Side-chain preferences of a nanobody modelled against archaeal ribosomal protein uS8

A phenylalanine flanked by two glycines, in a loop of the archaeal small ribosomal subunit protein uS8, was the most distinctive residue of the site examined here. All structures and outcomes below were computed rather than measured, and remain plausible but untested predictions.

Target sequence: MQHDTLSDALSSINNAARQGKTHAMISPTSDLVKNVLIQLQQLGYIGVFELVEDGQGGKFKVEVKPQINECQPIKPNFAVGNDEFEKWAKRYLPAQGFGEILVTTSQGVMTHSKARKEDVGGKLLGYVY

Starting nanobody: QVQLQESGGGLVQAGGSLRLSCAASGTGSRLNNMGWYRQAPGKEREFVATINPAGVTFYADSVKGRFTISRDNAKNTVYLQMNSLKPEDTAVYYCAVLVKLPEPKLYWGQGTQVTVSS

Residues are numbered sequentially along each chain, not by an antibody scheme. That phenylalanine, Phe98, initially lay against binder residues Asn33 (CDR1), Tyr37 (framework), Thr50 (CDR2), and Leu98 and Leu106 (CDR3). CDR2 also reached the target's Leu43 and Glu100, while CDR1 and CDR3 met its Gln67 to Asn69 segment. Each candidate was made from, and compared with, the best design so far, termed the baseline.

1. V56N with L106W was predicted to compromise binding severely. In the baseline, Val56 rested on target Leu43, and Leu106 on target Pro94 and Phe98. The candidate could not be placed reliably, so its contacts offered no explanation, although a lost nonpolar contact and an oversized indole were both possible causes. Neither mutation was kept.

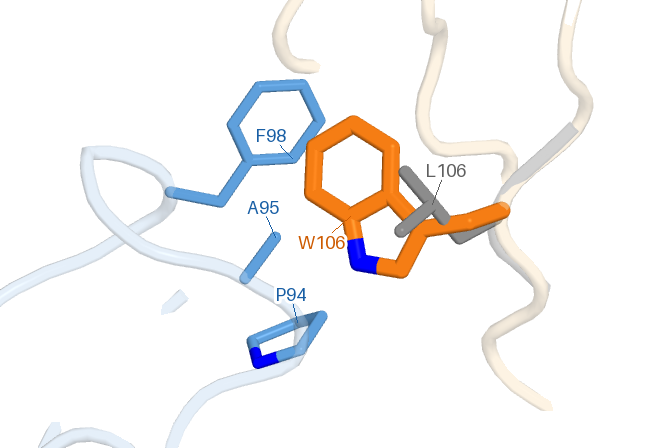
L106W, laid onto the baseline pose near target Pro94, Ala95 and Phe98, with the old side chain gray, the new one orange and the target's residues blue. In every panel, a dashed line is a polar contact in that particular model; a bond that most other predictions lack is treated as absent in the text.

2. For N33Y, the computed verdict was essentially unchanged binding. Where asparagine had touched only target Phe98, tyrosine also reached the target's Tyr45, Gly99 and Tyr129, hydrogen bonding to Tyr45 and the Gly99 backbone. However, binder Leu98 lost contact with target Asn69, and binder Leu106 with target Pro94, which may have cancelled the gain. Asn33 was retained.

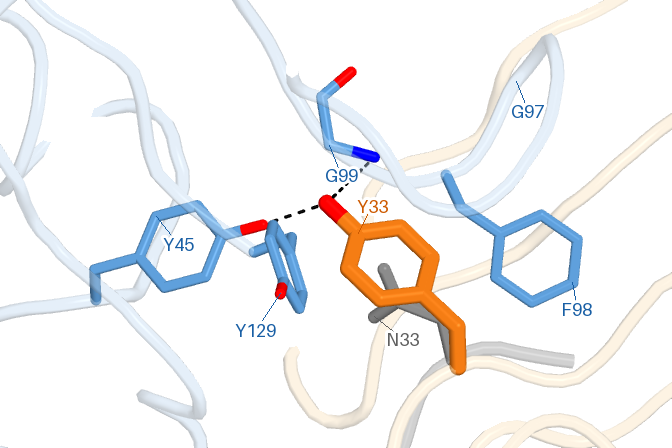
N33Y with target Tyr45, Phe98, Gly99 and Tyr129.

3. Carrying N32V and V97S, the modelled complex appeared about as stable as the baseline. Valine gave up the hydrogen bonds from Asn32 to target Asn69 and the Gln67 backbone, and serine lost a marginal contact with target Phe98. A new bond from binder Lys100 to the target's Asn69 backbone may have compensated. The baseline stood.

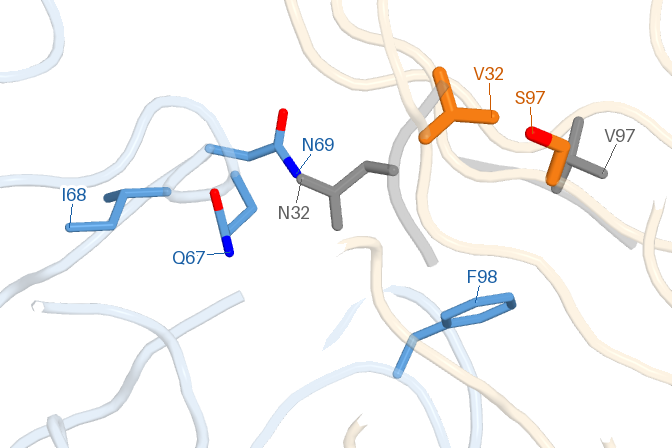
N32V and V97S with target Gln67, Asn69 and Phe98.

4. Swapping in F58K was predicted to make the nanobody a stronger binder. Phenylalanine had merely leaned on target Glu100. Lysine kept that contact, formed a salt bridge with the carboxylate, lay against target Gly97 and hydrogen bonded to the backbone there and at Gly99. A flexible cation probably suited this acidic, backbone-lined patch better than a ring, outweighing contacts lost at binder Asn32, Leu98 and Leu106. This candidate became the baseline.

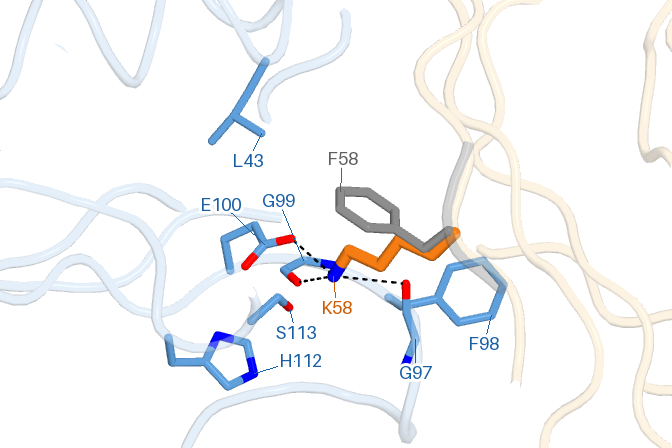
F58K with target Gly97, Gly99 and Glu100.

5. In the predictions, T50V weakened binding. Valine, nearly the same shape as threonine, still touched target Gly97 and Phe98 but lacked the hydroxyl that had bonded to the Gly97 backbone. Binder Val56 and Lys58 also lost packing, though other contacts were gained. A branched side chain here may have been worth its bulk only when it supplied a hydrogen bond. The mutation was discarded.

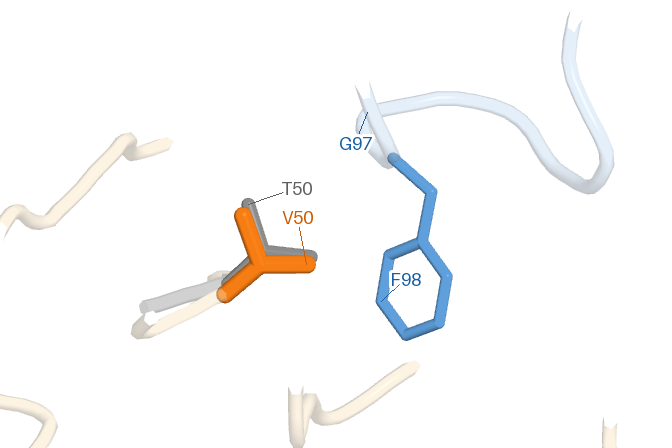
T50V with target Gly97 and Phe98.

6. The verdict on L106Y was much poorer predicted binding. Tyrosine preserved leucine's contact with target Phe98 and added one with Ala95, but binder Tyr37 ceased to touch Phe98. The larger, rigid side chain may have disturbed the fit around that ring. Leu106 stayed.

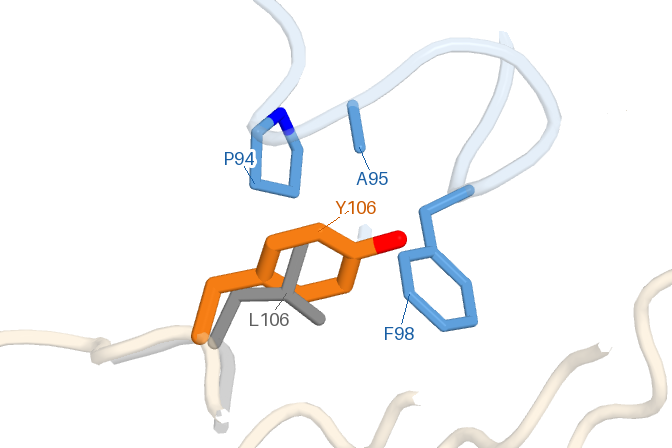
L106Y with target Pro94, Ala95 and Phe98.

7. With N33E and K58L, the computed complex appeared far less stable than the baseline. Glu33 remained on target Phe98 and gained a hydrogen bond to the Gly99 backbone. Leu58 touched only target Gly97, forfeiting lysine's salt bridge and backbone bonds. That loss was the likelier cause, although the mutations were not separated. Both were dropped.

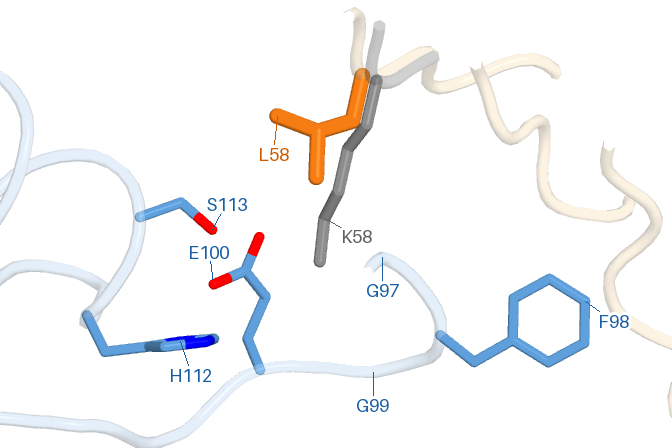
K58L with target Gly97, Gly99 and Glu100.

8. Introducing A54R and L106T gave a much weaker predicted binder. Alanine had only grazed target Gly44, whereas arginine lay against Gly44 and Gln67 but brought its positive charge near target Lys65. Thr106 still met target Phe98, while binder Tyr37 again lost that contact. Charge repulsion, poorer nonpolar packing or both could have been responsible, and the baseline was unchanged.

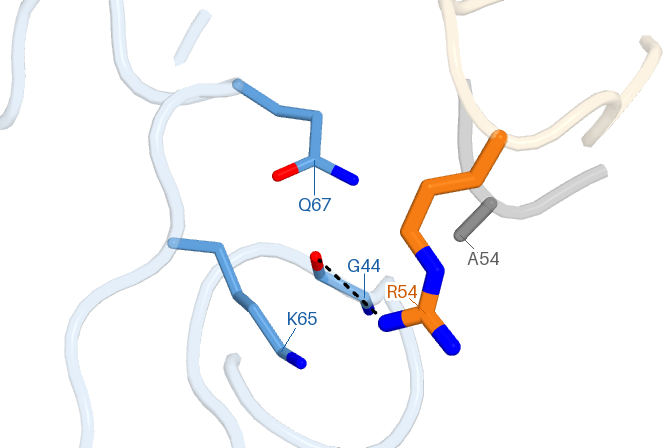
A54R with target Gly44, Lys65 and Gln67.

9. As modelled, A96F with K100Y greatly impaired binding. Binder Ala96 had touched target Phe98, while Lys100 had bonded to the target's Ile68 backbone and rested on Asn69. No dependable arrangement emerged for the candidate, so crowding by the new rings remained conjecture. Neither mutation was carried forward.

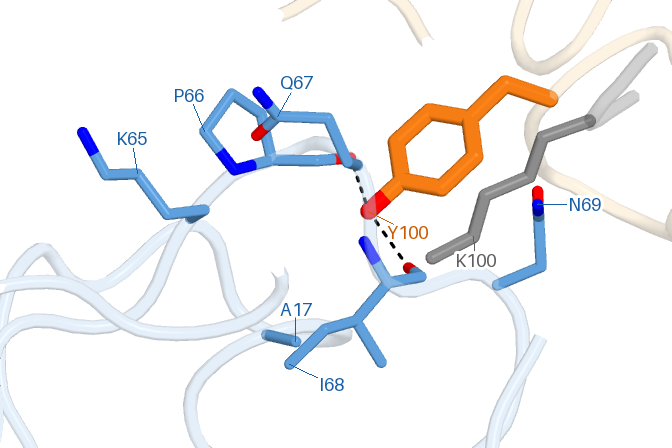
K100Y with target Pro66, Gln67, Ile68 and Asn69.

10. For K58E with P104N, the computed verdict was sharply worsened binding. Glutamate replaced the salt bridge to target Glu100 with a pairing of like charges and lost the backbone bonds. Asn104 exchanged proline's packing on target Asn69 and Tyr129 for a hydrogen bond to Asn69. Repulsion at position 58 was a reasonable explanation, though removing the proline may also have mattered. The candidate was set aside.

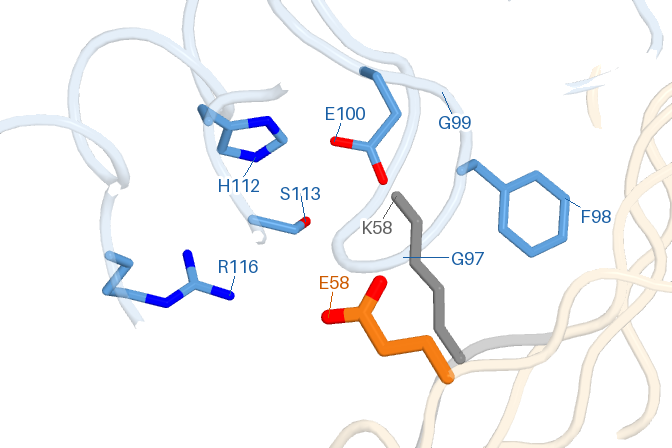
K58E with target Gly97, Gly99, Glu100 and Arg116.

11. Bearing V56I and K58L, the modelled complex appeared less stable than the baseline. Isoleucine met target Leu43 as valine had, while leucine again kept only the contact with target Gly97. This supported the inference that lysine's charged tip mattered more than its hydrocarbon stem. Val56 and Lys58 were retained.

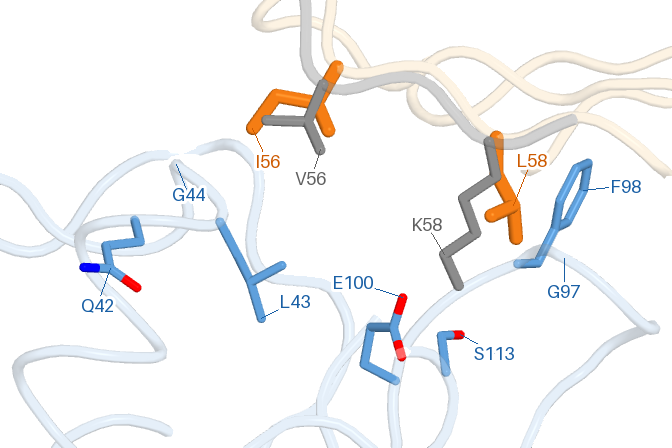
V56I and K58L with target Leu43, Gly97 and Glu100.

12. Substituting T50A and K100R left a stronger predicted binder. Alanine lost threonine's hydrogen bond but still touched target Gly97 and Phe98, perhaps fitting more easily than valine had. Arginine bonded to the target backbone at Pro66 instead of Ile68, and lay along Pro66, Gln67 and Asn69. Binder Asn32 and Leu98 regained their respective contacts with target Gln67 and Phe98, while binder Ala96 left Phe98. Neither mutation could be credited alone, and both entered the baseline.

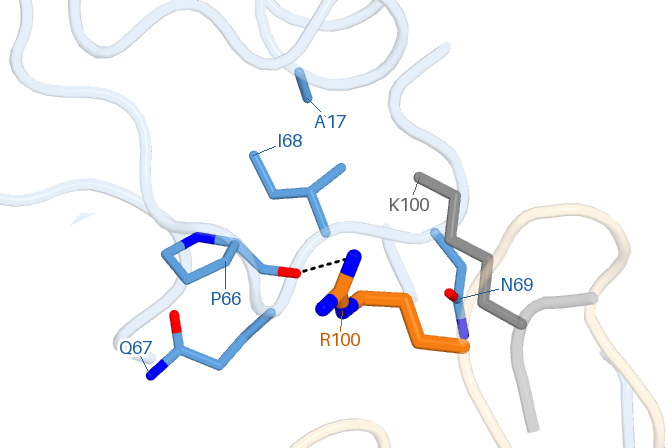
K100R with target Pro66, Gln67, Ile68 and Asn69.

13. G35Y with V97L was calculated to undermine binding severely. Both original residues had only brushed target Phe98, and the candidate had no trustworthy placement from which to read contacts. Larger side chains might have crowded the target loop or the nanobody itself. Both mutations were rejected.

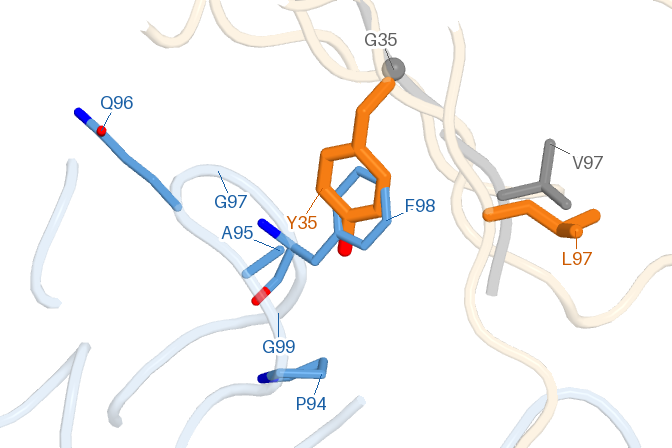
G35Y and V97L, laid onto the baseline pose beside the target loop from Pro94 to Gly99.

14. The verdict on N33D with R100K was improved predicted binding. Aspartate touched target Phe98 as asparagine had. The restored lysine packed less widely than arginine, keeping target Asn69, but bonded to the backbone at both Pro66 and Ile68. Binder Leu98 lost contact with target Tyr129. The backbone bonding may have helped, but the contacts did not reveal what aspartate contributed. This candidate became the baseline.

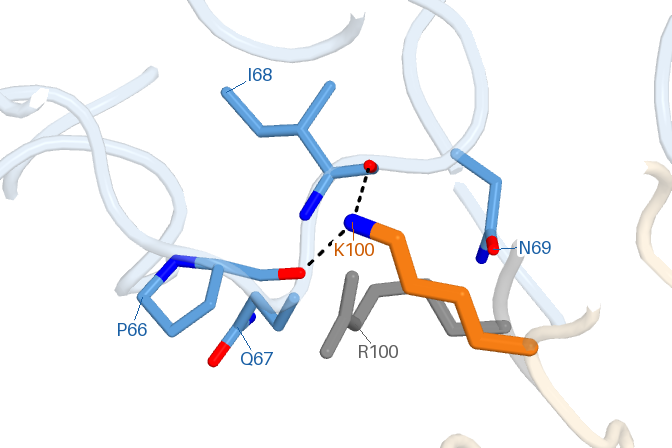
R100K with target Pro66, Gln67, Ile68 and Asn69.

15. Carrying A50D and K58T, the complex was predicted to be far less stable than the baseline. Its geometry was too uncertain to interpret. Aspartate would presumably have put a charge where alanine met target Gly97 and Phe98, while threonine could not reproduce lysine's salt bridge to target Glu100. Neither was adopted.

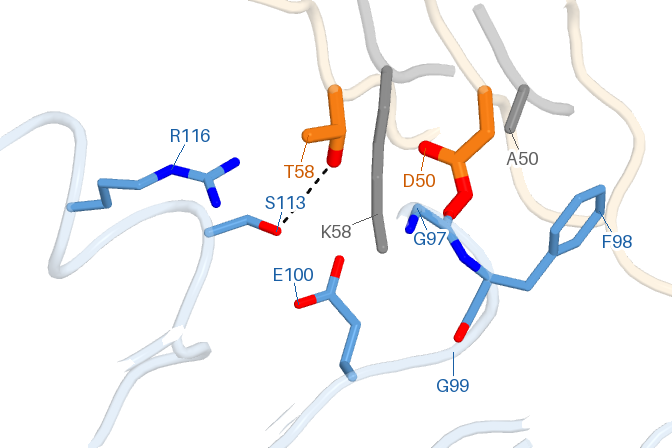
A50D and K58T with target Gly97, Phe98, Gly99 and Glu100.

16. Swapping in S29F left a weaker predicted binder. Neither serine nor phenylalanine at this CDR1 position made a persistent contact with the target, so the interface did not explain the decline. Ser29 was kept.

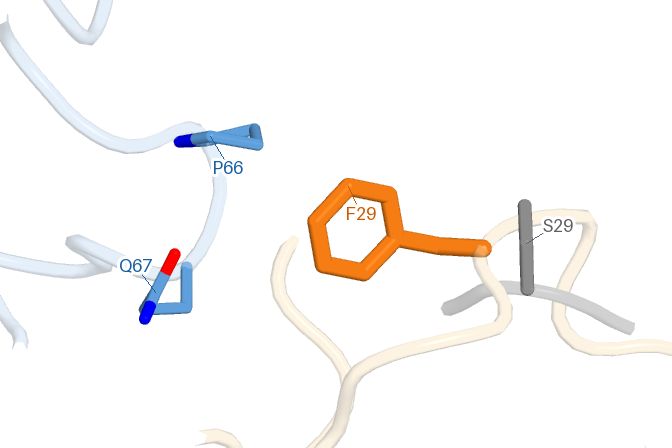
S29F with target Pro66 and Gln67.

The best design overall was candidate 14, which differed from the start by N33D, T50A and F58K. It was predicted to bind far better than the starting nanobody, and its interface was modelled with confidence.

Final nanobody: QVQLQESGGGLVQAGGSLRLSCAASGTGSRLNDMGWYRQAPGKEREFVAAINPAGVTKYADSVKGRFTISRDNAKNTVYLQMNSLKPEDTAVYYCAVLVKLPEPKLYWGQGTQVTVSS

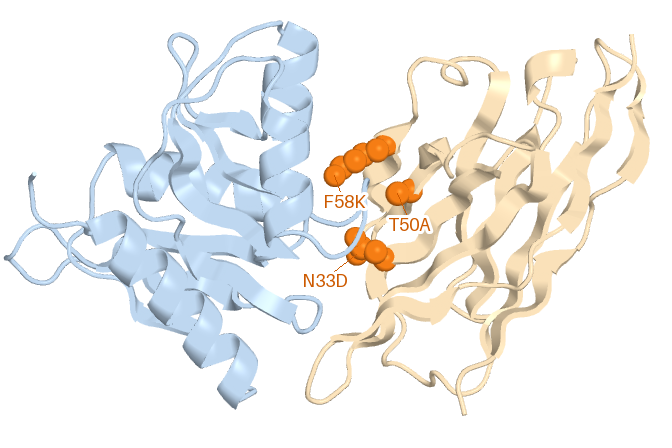
The whole final complex, with the target pale blue, the binder pale orange and the side chains that differ from the start as orange spheres.

Taken together, the predictions most clearly favored lysine at binder position 58, pairing with target Glu100 and bonding to the Gly97 and Gly99 backbone. Around target Phe98 they favored compact binder residues, Asp33 and Ala50, each introduced alongside another mutation, together with the original aliphatic Leu98 and Leu106. A long, basic hydrogen-bond donor at binder position 100 suited the target backbone from Pro66 to Ile68. The best design also retained Tyr37 and Phe47 against target Gln96, Asn52 and Val56 at target Leu43, and Pro104 on target Asn69 and Tyr129.

The predictions disfavored tyrosine at binder position 106, valine at 50 and phenylalanine at 29. On the weaker evidence of paired mutations, they also argued against replacing Lys58, placing an acid at 50 or arginine at 54, putting tryptophan or threonine at 106, and introducing aromatic rings at 35, 96 or 100. Matched charge and backbone hydrogen bonding appeared to suit this site better than added bulk.